Redesigning a nanobody against a carrier domain of plipastatin synthase

The starting design is a 117-residue nanobody that sits against a largely helical patch on its target, the carrier domain of plipastatin synthase subunit B from Bacillus subtilis. All structures and binding effects here are computed predictions, so experiments might tell a different story.

Target sequence: SPRNEIETVMAEIWEELLNVDELGVSANFFKLGGDSIKALQVCARLKQRGFETTVREMFEHQTLGELSARVRKDV

Starting nanobody: EVQLVESGGGLVQPGRSLTLSCAASGSISDSNSMGWYRQAPGKQRELVAAINDKGSAVADSVKGRFTISRDNAKNSIYLQMNSLRPEDTALYYCARQSPRNPGKFYWGQGTQVTVSS

Here is the predicted structure of the unmutated complex.
Amino acid sequence: SPRNEIETVMAEIWEELLNVDELGVSANFFKLGGDSIKALQVCARLKQRGFETTVREMFEHQTLGELSARVRKDV
Amino acid sequence: EVQLVESGGGLVQPGRSLTLSCAASGSISDSNSMGWYRQAPGKQRELVAAINDKGSAVADSVKGRFTISRDNAKNSIYLQMNSLRPEDTALYYCARQSPRNPGKFYWGQGTQVTVSS
């Protein structure tokens, strides 16, 4: 289960884009059907929510927990 | 083994347009994504645009200026770059996502785009 605000927002975005439910921190974006197109969409939706990450970071940190720890608040 | 060959780079003035082409040695009609990455001197390689059989997307930094397209008959993808800026200066690489390892890519040699007065 998501442990904080950033993980909760990330899980919501992944659930919508990947059409899956009940993601835990060990969920792997690419194993769940993520790709470069969806990675760009994740970055765009995070930015709309006031957070920043990059596609490079998503390929380097592929689980929800790992990536959320690298995400930065914009403001 | 898939080979990817980029072309269309060059030196252009700000505000101008270029079209990059990437020809693949094998069929690209599958569902695996292909895309364009770029790397400026001293920076990490970044994804610019991606395309597969279901759709396409571009990075926020180029939204409204760059368009990716695919021609399966020619086994090629293209990057239309409009309203070019000096910060678009980079070596542009064509990439194809591995069907067996989605976190891995096949890469071309790159084509240089330089935007300068």

Residues are numbered sequentially along each chain, without an antibody numbering scheme. From the nanobody's framework, Q44 rests against target R56, and L47 against target S36, L40 and V55. In its CDR2 loop, A50 meets target S36 and I37, N52 hydrogen-bonds to target D35 while touching I37, and A57 lies on target L40. In CDR3, Q97 contacts target D35 and F105 contacts target F59. Every replacement below is made in the nanobody, and each candidate is built on and compared with the running best, initially this design.

1. What happens when N52Y and F105N are combined? Result: The pair is predicted to weaken binding greatly. The candidate cannot be placed reliably on the target, so its contacts are unknown. Disturbing the hydrogen bond to target D35 or the aromatic contact with target F59 could each be costly.

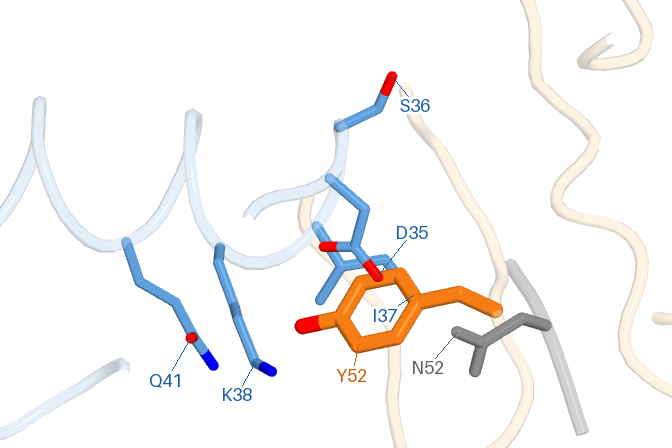
N52Y near target D35, S36 and I37, with the candidate laid onto the earlier pose, the old side chain in gray, the new one in orange and target residues in blue. Only one of the repeated predictions is pictured each time, with dashes for its possible hydrogen bonds; the text follows the consensus of the predictions, so the two can differ.

2. What does G103T do in CDR3? Result: It is predicted to strengthen binding greatly, and this candidate becomes the running best. Glycine only grazes target F59 and Q62, whereas threonine settles against target F30 and F59. The added side chain probably covers aromatic surface that glycine leaves exposed.

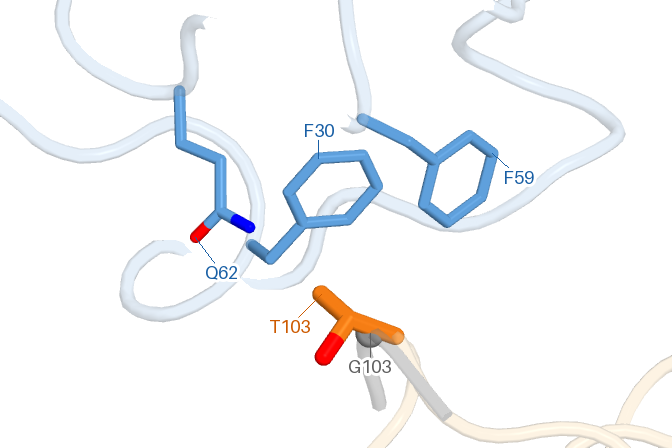
G103T with target F30, F59 and Q62.

3. How does A57G affect CDR2? Result: This replacement is predicted to destabilize the complex. Alanine's methyl group lies against target I37 and L40, which glycine hardly reaches, and binder A50 also loses I37. A new contact between binder P102 and target F30 apparently cannot repay the lost hydrophobic packing.

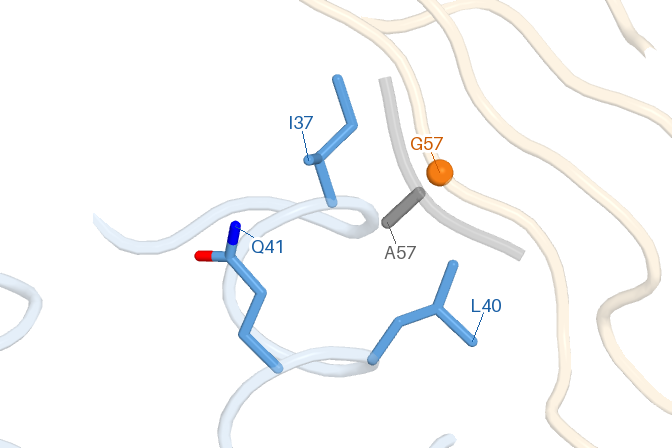
A57G with target I37, L40 and Q41.

4. What about G55E, nearby in the same loop? Result: Binding is predicted to weaken. Glutamate leans on target I37, which glycine only brushes, and binder S33 and Y37 gain contacts. However, binder L47, A57 and T103 lose target S36, L40 and F30, respectively, suggesting an unfavorable shift across the interface.

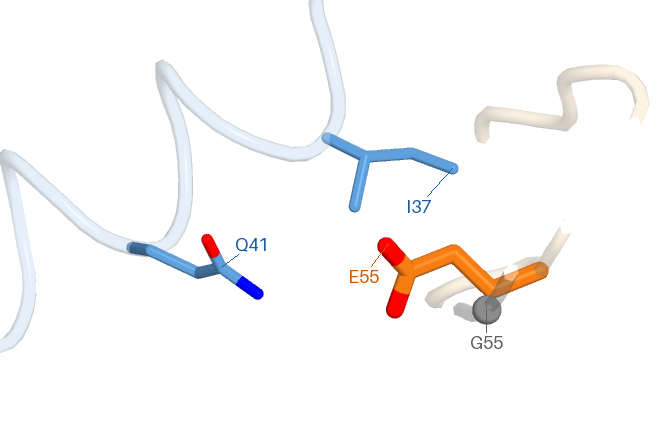
G55E with target I37 and Q41.

5. How do A50D and P102Y fare together? Result: They are predicted to destabilize the complex severely. In the running best, A50 touches target S36 and I37, while P102 skims target F30, G34 and F59. The candidate has no dependable bound arrangement. Burying a charge beside I37 is a plausible problem, though the tyrosine may contribute.

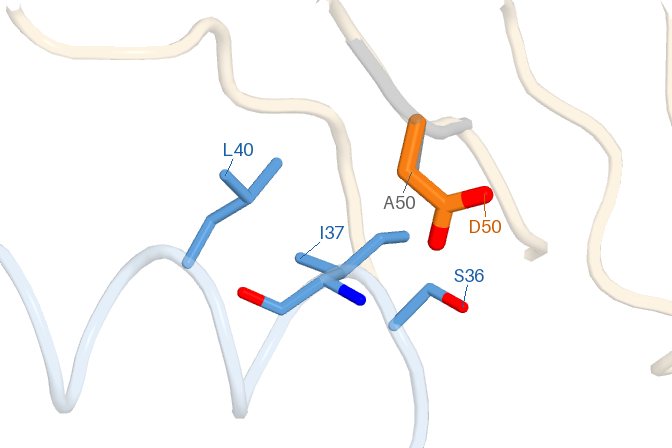
A50D near target S36, I37 and L40, with the candidate laid onto the earlier pose.

6. What does A50F do alone? Result: Binding is predicted to weaken sharply, and again no trustworthy pose emerges. Phenylalanine is hydrophobic like alanine but much larger, so the space against target S36 and I37 may simply be too tight for a ring.

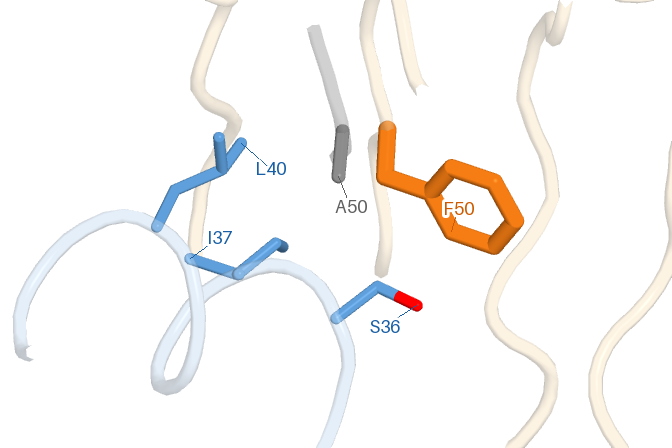
A50F with target S36, I37 and L40.

7. What comes of adding a hydroxyl group through F105Y? Result: The replacement is predicted to weaken binding greatly. Tyrosine keeps phenylalanine's contact with target F59 and adds a hydrogen bond to target S36, so the contacts do not explain the loss.

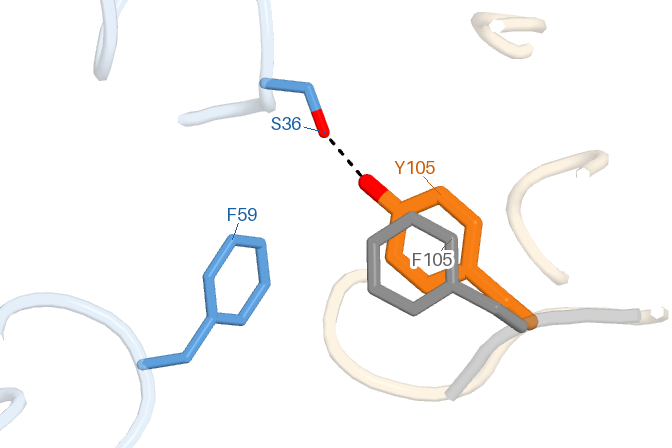
F105Y with target S36 and F59.

8. How does the complex respond to A59I? Result: It is predicted to be strongly destabilized. Isoleucine presses on target L40, which alanine scarcely meets, and binder P102 gains target F30. Meanwhile binder L47 loses target S36 and binder A57 loses target I37. The branched side chain may nudge its neighbors out of place.

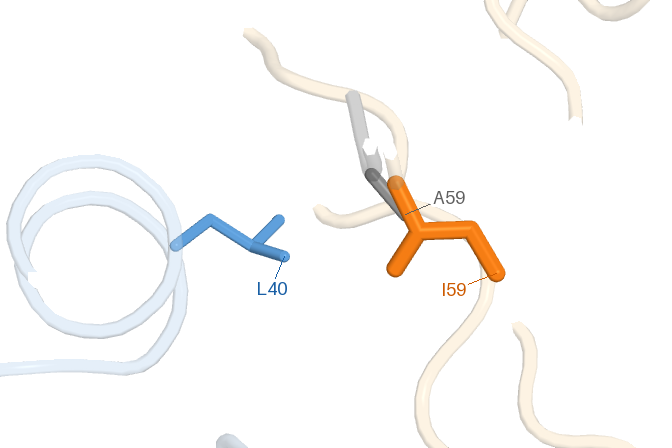
A59I with target L40.

9. What if A59M is paired with F105Q? Result: The pair is predicted to strengthen binding, and both join G103T in the running best. Methionine makes no lasting target contact, while glutamine keeps the contact with target F59. Binder S33 now touches target D35 and hydrogen-bonds to S36, and binder Q97 hydrogen-bonds to the backbone of target G34. These gains appear to outweigh losing binder Q44's hydrogen bond to target R56 and the contacts of binder L47 and A50 with target S36 and I37, respectively. Neither replacement can be credited alone.

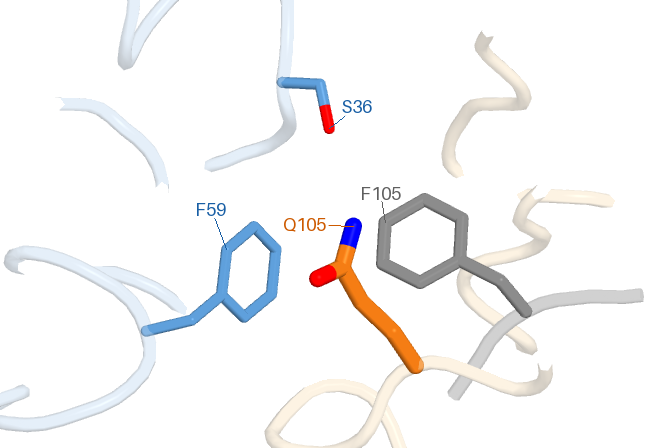
F105Q with target S36 and F59.

10. What follows from S33N in CDR1 together with P102W? Result: This candidate is predicted to bind far more weakly. Unlike proline, tryptophan spreads over target F30, D35 and F59 and hydrogen-bonds to the F30 backbone, and binder L47, A50 and A57 gain contacts. But asparagine gives up serine's hydrogen bonding to target S36, binder Q97 loses target G34 and D35, and binder T103 loses target K31. The polar network may matter more than the added surface.

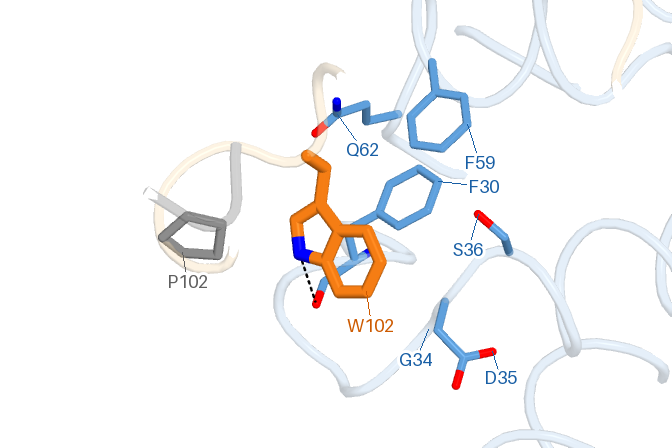
P102W near target F30, D35 and F59, with the old binder laid onto the new pose.

11. How do N52R and P102F change things? Result: Together they are predicted to destabilize the complex greatly. Arginine forms a salt bridge with target D35 in place of asparagine's hydrogen bond but drops target I37, while phenylalanine rests on target F30. Binder S33 loses its hold on target D35 and S36, which may outweigh the new charge pair.

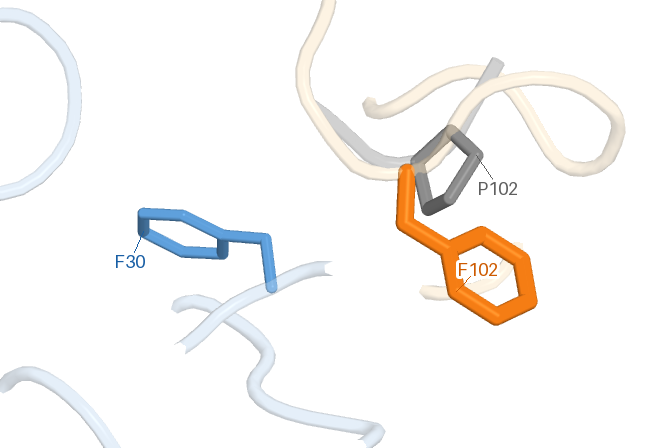
P102F with target F30.

12. What is the effect of I51Q with V58L? Result: The combination is predicted to weaken binding. Before and after, position 51 only grazes target I37 and position 58 only grazes target L40. Binder A57 even gains a contact with I37, leaving no evident cause at the interface.

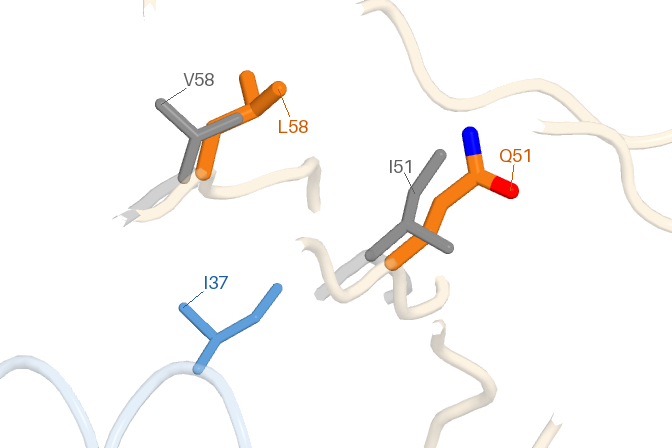
I51Q and V58L with target I37.

13. Does Q105L make a difference? Result: It is predicted to weaken binding sharply. Leucine fails to keep glutamine's contact with target F59. Binder S33 loses target D35 and its hydrogen bond to the S36 side chain, and binder Q97 loses target G34, while the earlier contacts of binder Q44, L47 and A50 return. Since M59 is still present, this reversal suggests that Q105 supports the polar network.

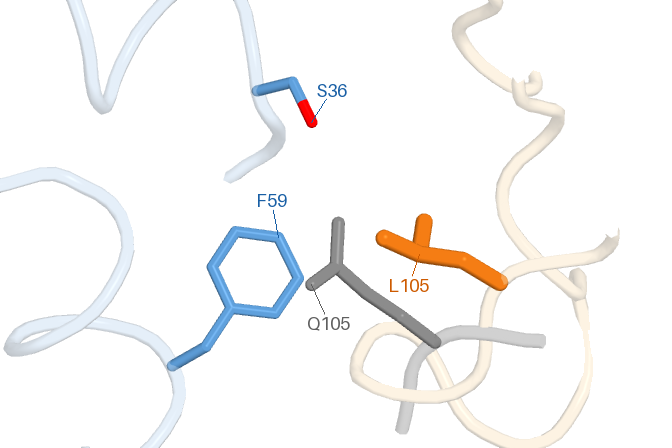
Q105L with target S36 and F59.

14. Where do I51M and N52E lead? Result: The complex is predicted to be greatly destabilized, with no reliable placement of the nanobody. I51 has little contact to lose, but N52 engages target D35 and I37. Glutamate could repel the negatively charged D35, although its effect is not isolated here.

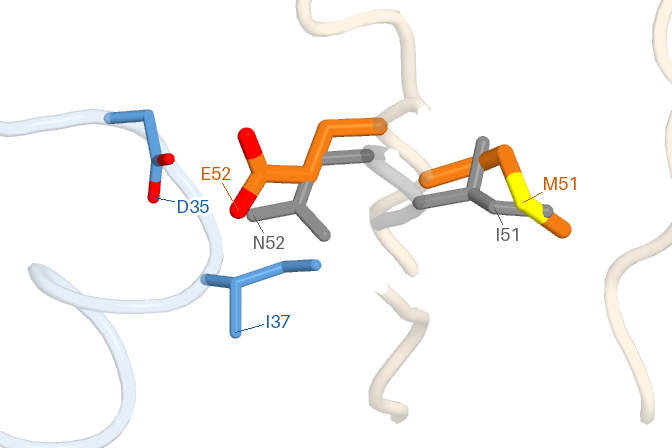
N52E and I51M with target D35 and I37.

15. What does V58Y bring? Result: Predicted binding is essentially unchanged, and the running best keeps valine. Either side chain only brushes target L40, and a new contact between binder A57 and target I37 gives no clear benefit.

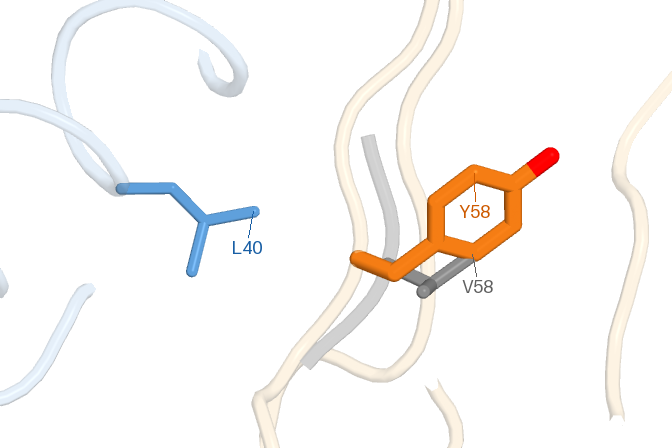
V58Y with target L40.

16. What happens when Q97N and Q105A shorten side chains in CDR3? Result: They are predicted to weaken binding severely, and the candidate's pose is uncertain. Both glutamines touch target F59, and Q97 also reaches target G34 and D35. Shorter side chains may not span those distances, though either replacement could be responsible.

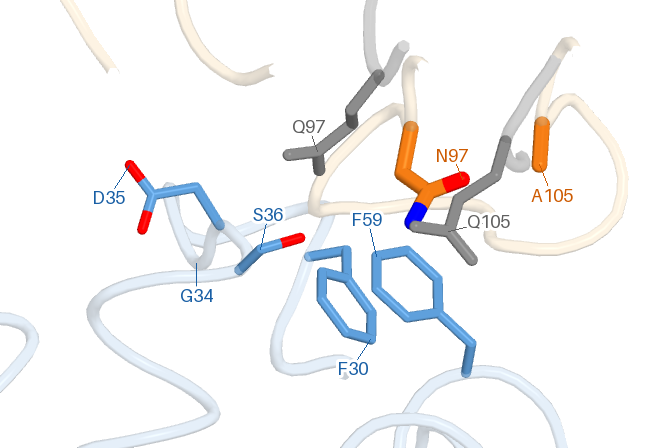
Q97N and Q105A near target G34, D35 and F59, with the candidate laid onto the earlier pose.

17. What if T103G and Q105F restore the starting CDR3? Result: The reversal is predicted to destabilize the complex greatly. In the running best, T103 lies against target K31 and Q62, and its backbone hydrogen-bonds to Q62, whereas glycine merely skims target F59 and Q62. Phenylalanine still meets target F59, but binder S33 loses target D35 and binder Q97 loses target G34 and D35. Both replacements plausibly contribute.

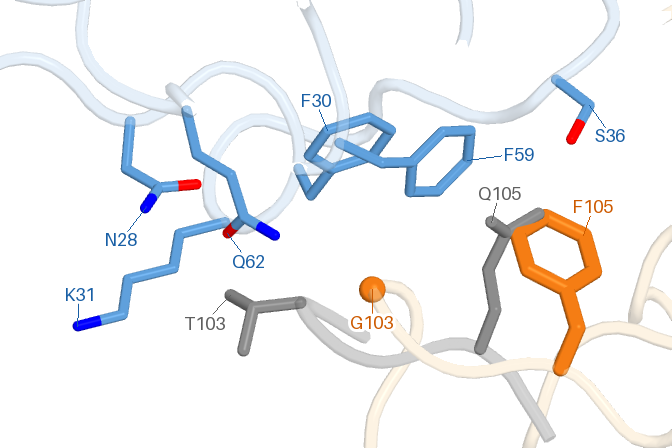
T103G and Q105F with target F30, K31, S36, F59 and Q62.

The best design overall is candidate 9, carrying G103T, A59M and F105Q. It is predicted to bind much more strongly than the starting design, with moderate confidence in the modelled interface.

Final nanobody: EVQLVESGGGLVQPGRSLTLSCAASGSISDSNSMGWYRQAPGKQRELVAAINDKGSAVMDSVKGRFTISRDNAKNSIYLQMNSLRPEDTALYYCARQSPRNPTKQYWGQGTQVTVSS

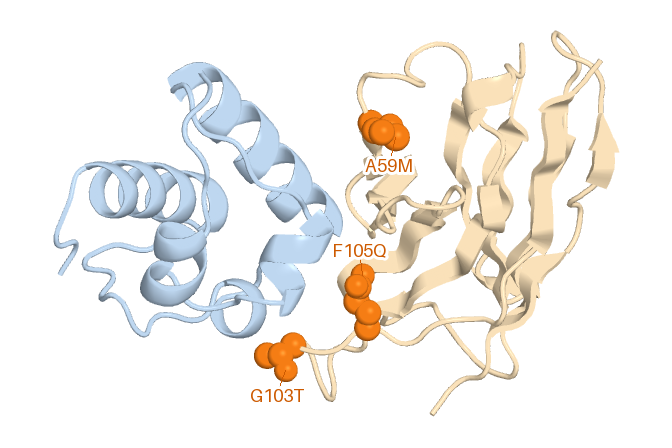
The final complex, with the target in pale blue, the nanobody in pale orange and the side chains that differ from the start as orange spheres.

Against this target, the predictions favor neutral polar side chains around target G34, D35 and S36, supplied by binder S33, N52 and Q97. In CDR3, they favor threonine over glycine at 103, beside target K31 and Q62, and glutamine at 105 against target F59, in a design that also carries M59. Binder L47 covers the hydrophobic target residues L40 and V55, and binder Q44 rests on target R56. Alanine is the preferred residue among those tried at binder positions 50 and 57.

The predictions disfavor a bulky ring at binder position 50, glutamate at 55, glycine at 57, isoleucine at 59, and tyrosine or leucine at 105. Replacing N52 or putting an aromatic residue at 102 also fares poorly, though these changes appear only in pairs. Above all, the predictions favor keeping the hydrogen bonds around target G34 to S36 over adding a new contact at their expense.